Designing a minibinder against the cyclin-dependent kinases regulatory subunit

The surface covered by this binder was a patch of beta sheet and its neighbouring loops on the cyclin-dependent kinases regulatory subunit. The strands offered aromatic and aliphatic side chains. One loop mixed aromatic rings with charged residues, and another presented methionine, histidine and glutamate.

The target sequence was: MPQDQISYSDKYFDDKYEYRHVILPSDIAKLVPKNHLMTETEWRNLGVQQSPGWIHYMVHAPEPHVLLFRRPLPISQQRDQNGVSAHGAPIMIG

The starting binder, a helical protein of 88 residues, was: NERELRILKRVLKRLIRRMERYKNSNNAQIVNSAAKLLRRHAKKAETPEQVSLAIRLILIFADAHLGEEKYKSLEKAAKEIIKEEAEQ

Modelled complex:
């Protein structure tokens, strides 16, 4: 893997969000703010390239070069609070 | 080297199982999803660096989704497992 490339993990999921980790090379990682979660403009200015809607939602302090992102799942994959699928049909238990 | 790669793959596989012990009714989906991703990384990895990254990603996952206590427990487990596997 080239040392200067930003690396993007595959995604993992719960019932509401998809999650991704983005790994920064050391020179870019030095520019990551220590005291706040980045806005979309801020992480794009670091060179992170991904579709809109990703939220920098947590900092893992021992490894600040790894950015943690989440994004709401597409409506077709979400479940609402009442156990009804995103398509509106009640979910039958059984 | 190939020996280091094999050792780290065994460490990764054991650590994934330790992470899965923290599965509960509230986190089962995300733990299962992360475990599937991590096992795929274990299978595809060709260098020790790739496996070491996956091991660190388990710890990052634990801090983000399992809480500090479980994160610290997995960190300790990773160090212990590495020592055990390196001695064999």
């Amino acid at each position: 893997m080239p040392q200067d490339q930003i690396s993007y993990s595959d995604k993992y999921f719960d019932d509401k969000y998809e999650y991704r980790h983005v790994i920064l090379p050391s020179d870019i990682a030095k520019l990551v703010p220590k005291n706040h979660l980045m806005t979309e403009t801020e992480w794009r200015n670091l060179g992170v390239q991904q579709s809109p809607g990703w939220i920098h939602y947590m900092v893992h302090a021992p490894e600040p070069h790894v950015l943690l992102f989440r994004r709401p799942l597409p409506i077709s994959q979400q479940r609402d609070q009442n156990g009804v699928s995103a398509h509106g049909a009640p979910i039958m238990i059984g | 080297n190939e020996r280091e790669l094999r050792i780290l793959k065994r460490v990764l596989k054991r650590l994934i199982r330790r992470m899965e012990r923290y599965k509960n009714s509230n986190n089962a989906q995300i733990v299962n999803s992360a475990a599937k991703l991590l096992r795929r990384h274990a299978k595809k990895a060709e260098t020790p660096e790739q496996v070491s990254l996956a091991i660190r990603l388990i710890l990052i996952f634990a801090d983000a989704h399992l809480g500090e206590e479980k994160y610290k427990s997995l960190e300790k487990a990773a160090k212990e497992i590495i020592k055990e596997e390196a001695e064999q």

All structures and binding effects described here were predicted by computation, not measured in a laboratory.

The binder's second helix lay along the target loop from Asp10 to Asp15, while its third helix crossed the sheet and met the target loop from Tyr57 to Glu63. Each design was made from the best one so far, called the current lead, which at first was the starting binder.

The first change, L59A, shortened a third-helix leucine that only grazed the target's His60. It seemed to leave predicted affinity where it was, and was not kept. Ala59 grazed the same histidine, suggesting that the rest of the leucine had contributed little.

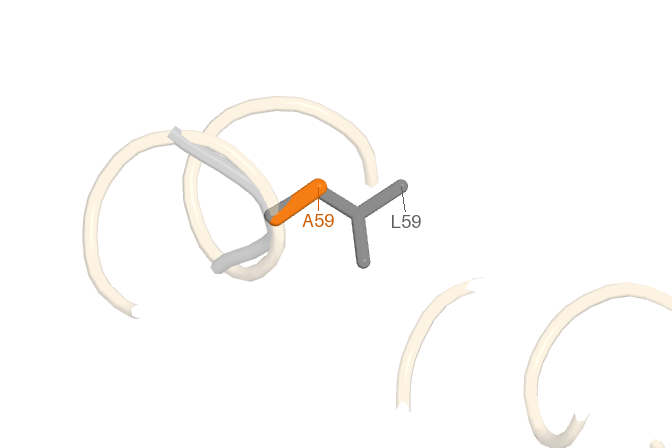
The L59A site, with the old side chain gray and the new one orange; target residues, blue in close-ups, are too distant to appear here. Dashes in these pictures mark polar contacts in a single prediction; the text follows the consensus of the predictions, so the two can differ.

S33T altered a second-helix serine that rested against the target's Tyr12 and Phe13 and hydrogen-bonded to the Phe13 backbone. Binding was expected to stay level with the current lead, so serine remained. Thr33 preserved those contacts, probably because it also carries a hydroxyl, although the binder's Ala34 lost touch with Tyr12.

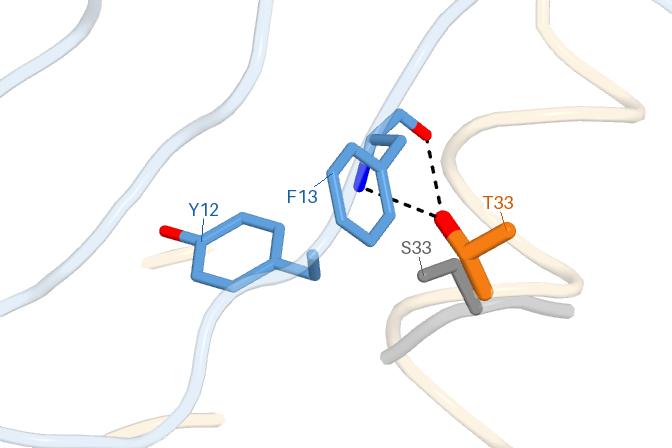
S33T beside the target's Tyr12 and Phe13.

I60R replaced a third-helix isoleucine nestled against the target's His60, Val66 and Leu68. Predicted binding trailed that of the current lead by a wide margin. The variant could not be placed reliably on the target, so its contacts were unknown. A likely cause was the cost of burying a long, charged side chain against a largely nonpolar patch.

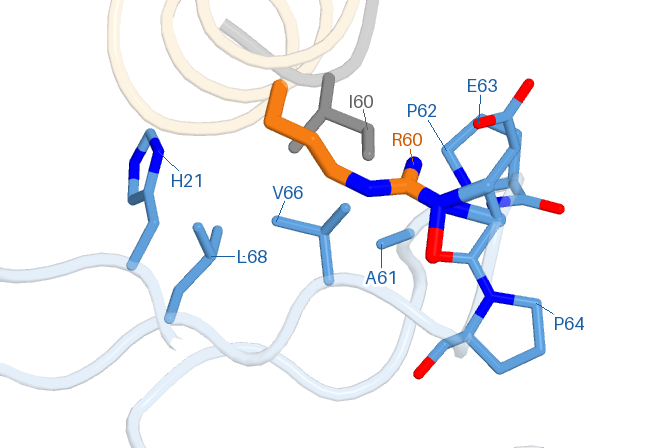
I60R with nearby target residues, including His21, Glu63, Val66 and Leu68.

L53M and D63P came together in the third helix. Leu53 had touched the target's Ile23, while Asp63 had lain against the target's Met58 and His60, hydrogen-bonding to the latter. Once the pair was introduced, the modelled interaction weakened, and no dependable binding arrangement emerged. Proline, which lacks the backbone hydrogen that a helix uses for bonding, was the natural suspect, but this design did not separate the changes.

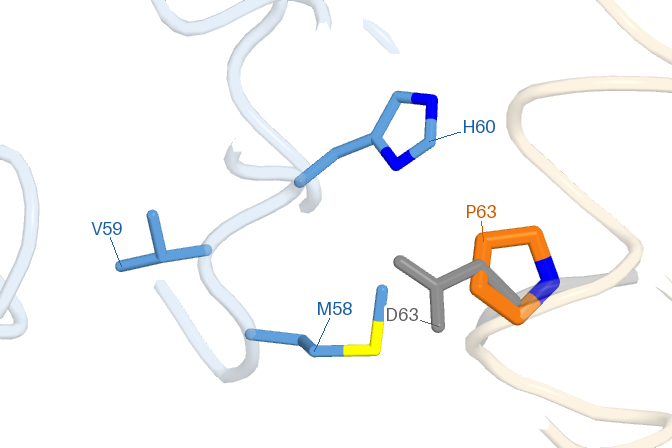
D63P near the target's Met58, Val59 and His60.

I30F and S33L enlarged two second-helix residues. Ile30 had contacted the target's Tyr12, Phe13, Asp14 and Tyr19, and Ser33 had supplied the hydrogen bond to the Phe13 backbone. The complex was predicted to hold less tightly than that of the current lead. Phe30 found no lasting contact, Leu33 stayed against Tyr12 and Phe13 without the hydrogen bond, and the binder's Ala34 and Leu37 lost contacts with the same loop. The combined bulk may have lifted the helix away.

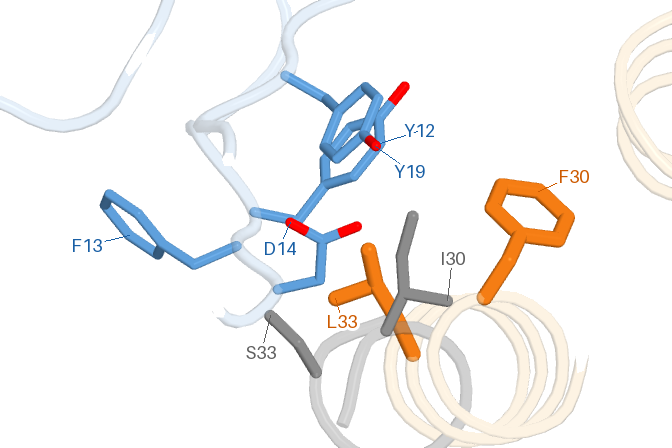
I30F and S33L with the target's Tyr12, Phe13, Asp14 and Tyr19.

A64I enlarged a third-helix alanine that sat against the target's Met58. The change appeared to leave computed affinity lower. Ile64 reached the target's Tyr57 and Leu68 as well as Met58, but the binder's Asp63 lost Met58, and its His65 lost both contact and hydrogen bond with Tyr57. The larger side chain seemed to gain its contacts at its neighbours' expense.

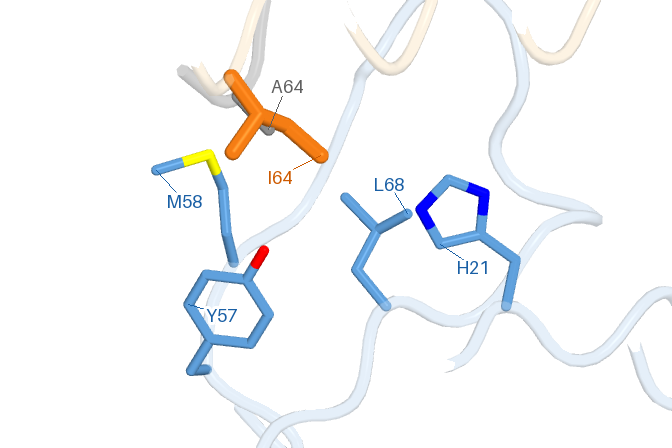
A64I among the target's His21, Tyr57, Met58 and Leu68.

A64M changed the same alanine and was paired with H65T. The binder's His65 had touched the target's Tyr12, Tyr19 and Tyr57, with hydrogen bonds to Tyr12 and Tyr57. Binding was expected to decrease relative to the current lead. Met64 met the target's Tyr19 and Met58, whereas Thr65 had no consistent partner. Losing the histidine's ties to the tyrosines, crowding at position 64, or both could have been responsible.

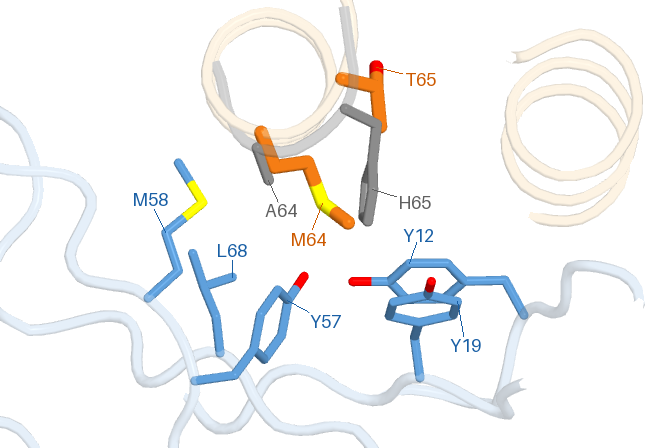
A64M and H65T with the target's Tyr12, Tyr19, Tyr57, Met58 and Leu68.

L53V and A64V put valine at the binder positions facing the target's Ile23 and Met58, respectively. Modelled binding fell behind that of the current lead. Val53 scarcely reached Ile23. Val64 kept Met58, but the binder's Asp63 and His65 lost the same contacts as with A64I. That repetition suggested limited room at position 64, though the shorter residue at 53 may also have mattered.

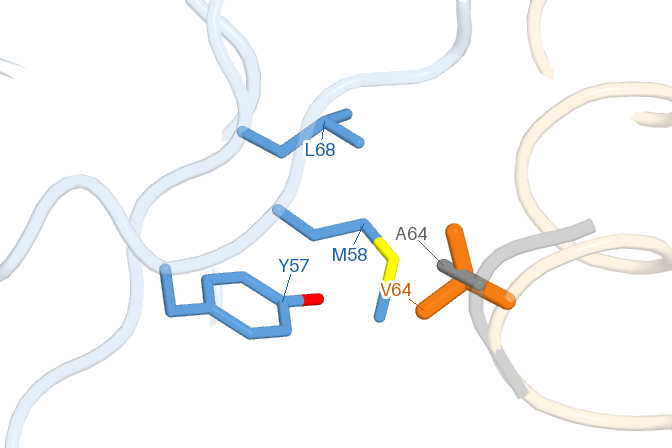
A64V beside the target's Tyr57, Met58 and Leu68.

L57P and D63K replaced a third-helix leucine lying on the target's His21 and the aspartate bonded to the target's His60. With both introduced, the predicted interaction weakened. The binder's position on the target was too uncertain to read contacts from. Proline could have distorted the helix, and lysine could not accept a hydrogen bond as aspartate can, but their shares remained unresolved.

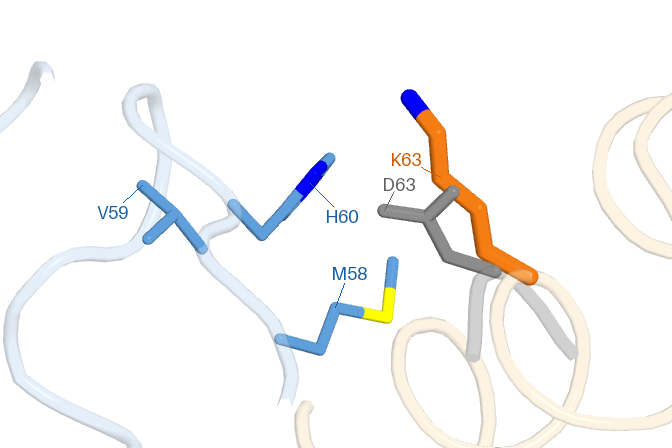
D63K near the target's Met58, Val59 and His60.

Y22F removed the hydroxyl from a first-helix tyrosine that had no regular contact with the target. The complex was computed to hold about as tightly as before. Phe22 also stayed out of the interface, which probably explained the indifference. The starting binder was still the current lead.

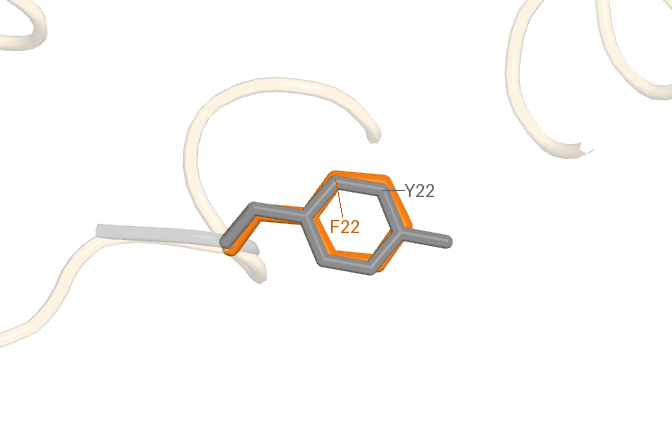
The Y22F site, with no target residue near enough to be drawn.

R56K exchanged a third-helix arginine that lay against the target's Glu63 and formed a salt bridge with it. The change seemed to leave predicted affinity higher, and this design became the current lead. Lys56 still touched Glu63, though without a salt bridge in this model. The binder's Gln29 gained the target's Asp14, while Ala34 and Leu37 lost the target's Tyr12 and Lys11, respectively. Lysine kept a positive charge near the glutamate, but the contacts did not explain its advantage.

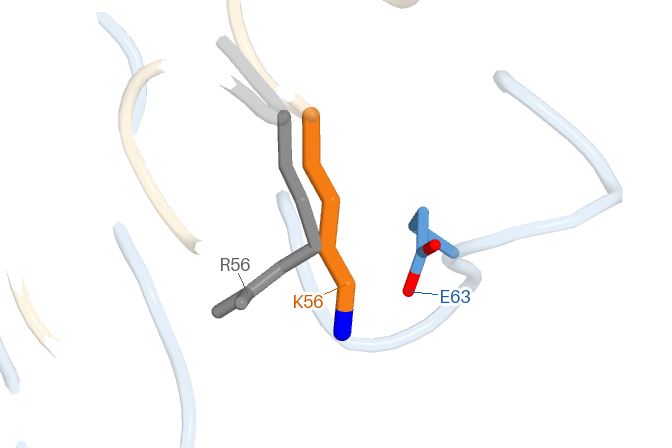
R56K beside the target's Glu63.

With Lys56 carried forward, D63S replaced the aspartate that touched the target's Met58 and hydrogen-bonded to its His60. Binding was expected to drop relative to the current lead. Ser63 kept the bond to His60 but no longer reached Met58. A hydrogen bond alone was apparently insufficient, and aspartate's size or negative charge may have helped.

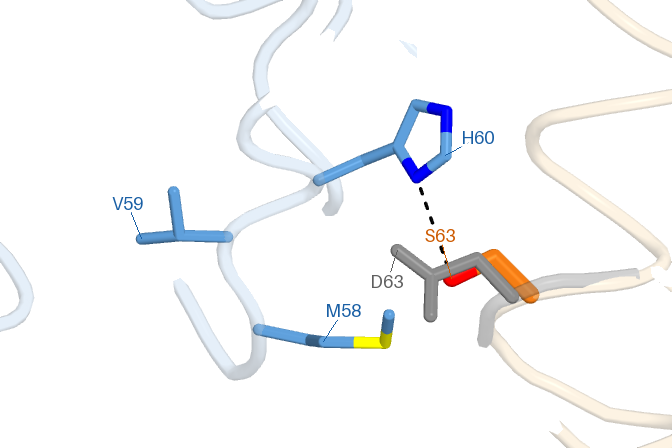
D63S with the target's Met58, Val59 and His60.

K56H changed the newly adopted lysine next to the target's Glu63. Predicted binding fell far short of that of the current lead. His56 still touched Glu63, so the contacts gave little account of so large a loss. Histidine is shorter than lysine or arginine and mostly uncharged at neutral pH, which suggested that this site preferred a long, positive side chain.

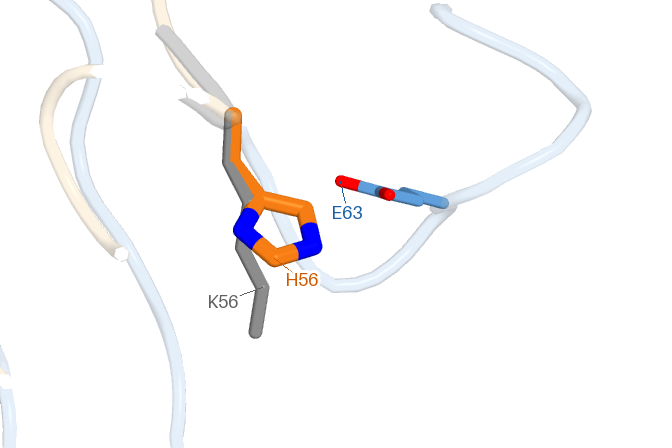
K56H near the target's Glu63, with the old binder laid onto the new pose.

L57F put an aromatic ring in place of the leucine on the target's His21. Once it was introduced, the computed interaction weakened. Phe57 reached the target's Ser9 and Tyr12 in addition to His21, but the binder's Ile60 lost a contact that it made with the target's Glu63 in the current lead. The ring may have disturbed the seating of the third helix despite touching more residues.

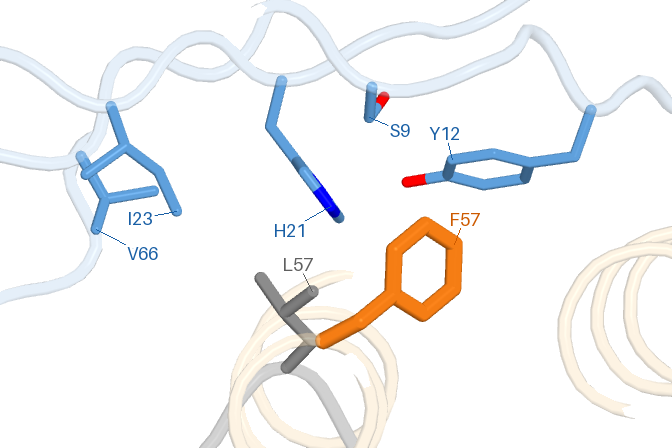
L57F among the target's Ser9, Tyr12, His21, Ile23 and Val66.

L59F and F61S changed the leucine that skimmed the target's His60 and a phenylalanine that leaned on the target's Tyr12. The complex was predicted to be less tightly bound than that of the current lead. Phe59 remained marginal, Ser61 made no sustained contact, and losses elsewhere included the hydrogen bond from the binder's His65 to the target's Tyr57. Removing the ring beside Tyr12 was a plausible cause, though it was not tested alone.

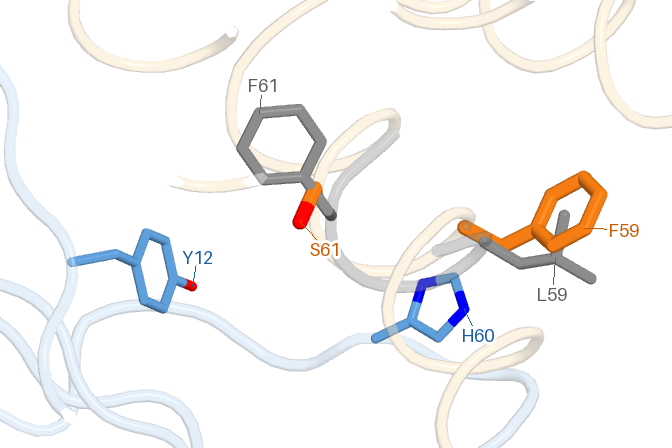
L59F and F61S with the target's Tyr12 and His60.

L37Y replaced a second-helix leucine that touched the target's Asp10 and Tyr12. It appeared to leave modelled affinity about where it was, and leucine was retained. Tyr37 kept those partners and added the target's Ser9 and His21. There seemed to be room for a ring here, but the extra contacts brought no evident benefit.

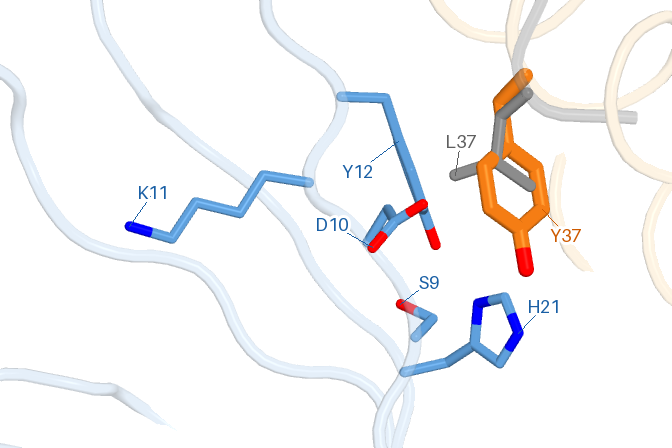
L37Y beside the target's Ser9, Asp10, Lys11, Tyr12 and His21.

I30V and K44R were made together in the second helix. Ile30 had touched the target's Tyr12, Phe13, Asp14 and Tyr19, while Lys44 had no stable partner on the target. Binding was expected to increase relative to the current lead, and both changes were carried forward. Val30 gave up only Tyr19, and Arg44 formed a salt bridge with the target's Asp10. The binder's Ala34 and Leu37 regained the target's Tyr12 and Lys11, and its His65 left the target's Tyr57 while gaining a hydrogen bond to Tyr12. Closer seating against the loop or the new charge pair could have helped, but neither change could be credited alone.

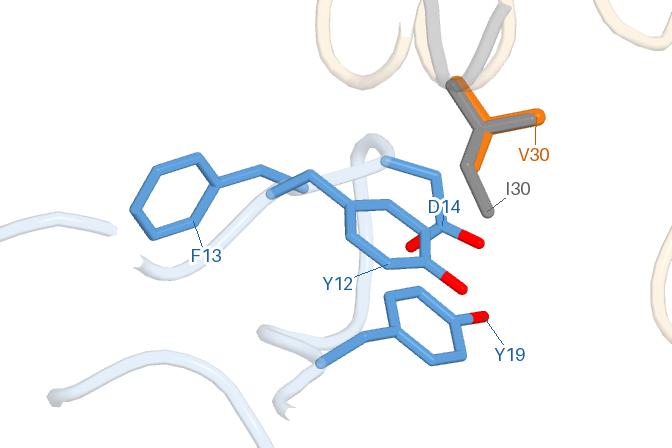
I30V with the target's Tyr12, Phe13, Asp14 and Tyr19.

Q29V replaced a second-helix glutamine that contacted the target's Asp14 and Asp15 and hydrogen-bonded to the Asp15 backbone. Predicted binding surpassed that of the current lead, and the change was kept. Val29 lost the hydrogen bond and settled against the target's Phe13 and Asp14. A compact nonpolar group beside the aromatic ring may have been worth more than a flexible polar link competing with water.

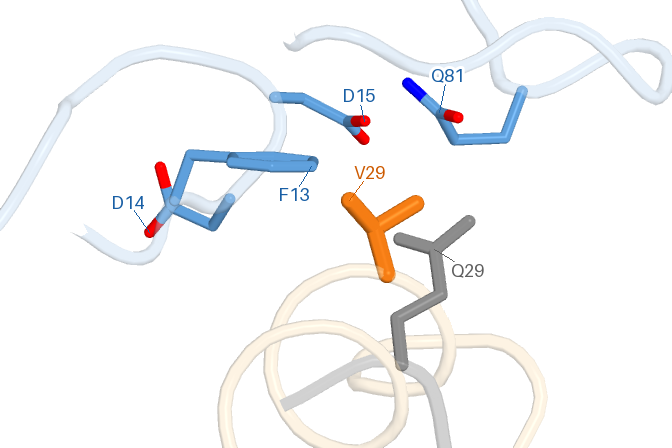
Q29V near the target's Phe13, Asp14, Asp15 and Gln81.

K36R and L53M changed a second-helix lysine with no persistent target contact and the leucine on the target's Ile23. The complex was computed to hold about as tightly as that of the current lead, so neither was adopted. Arg36 just brushed the target's Phe13, and Met53 touched the target's Val66 as well as Ile23. Methionine thus seemed tolerable at 53, which supported the earlier suspicion of D63P.

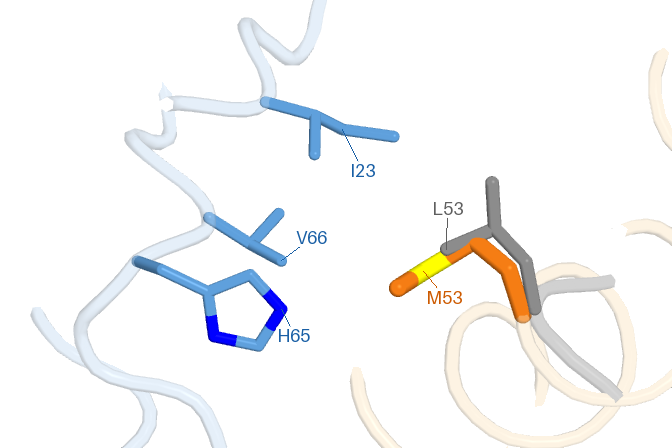
L53M beside the target's Ile23, His65 and Val66.

The best design overall carried Q29V, I30V, K44R and R56K. It was predicted to bind far better than the starting binder, and its interface was modelled with confidence. In that model Lys56 did form a salt bridge with the target's Glu63, whereas the bridge from Arg44 to the target's Asp10 was no longer evident.

Its sequence was: NERELRILKRVLKRLIRRMERYKNSNNAVVVNSAAKLLRRHAKRAETPEQVSLAIKLILIFADAHLGEEKYKSLEKAAKEIIKEEAEQ

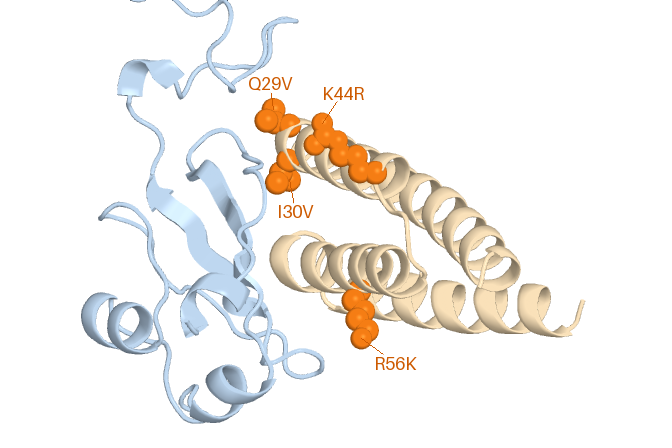
The whole final complex, with the target pale blue, the binder pale orange and the side chains that differ from the start shown as orange spheres.

Along the target loop containing Tyr12 and Phe13, the predictions favored compact binder side chains: valine at 29, valine at 30 (adopted together with Arg44), and serine or threonine at 33 to bond to the target backbone. The binder's Ala34 and Leu37 completed that face, with tyrosine tolerated at 37, and its Arg40 paired with the target's Asp10.

Across the sheet and the other loop, the predictions favored nonpolar binder residues at Leu53, Leu57 and especially Ile60, with Phe61 and His65 against the target's Tyr12 and a small alanine at 64. They preferred lysine at 56 facing the target's Glu63, and aspartate at 63 facing its Met58 and His60. The largest predicted penalties came from arginine at binder position 60 and histidine at 56. Phenylalanine at 57, serine at 63 and extra bulk at 64 were also disfavored. On the weaker evidence of paired changes, so were prolines in the third helix, large residues at 30 and 33, and removal of the rings at 61 and 65.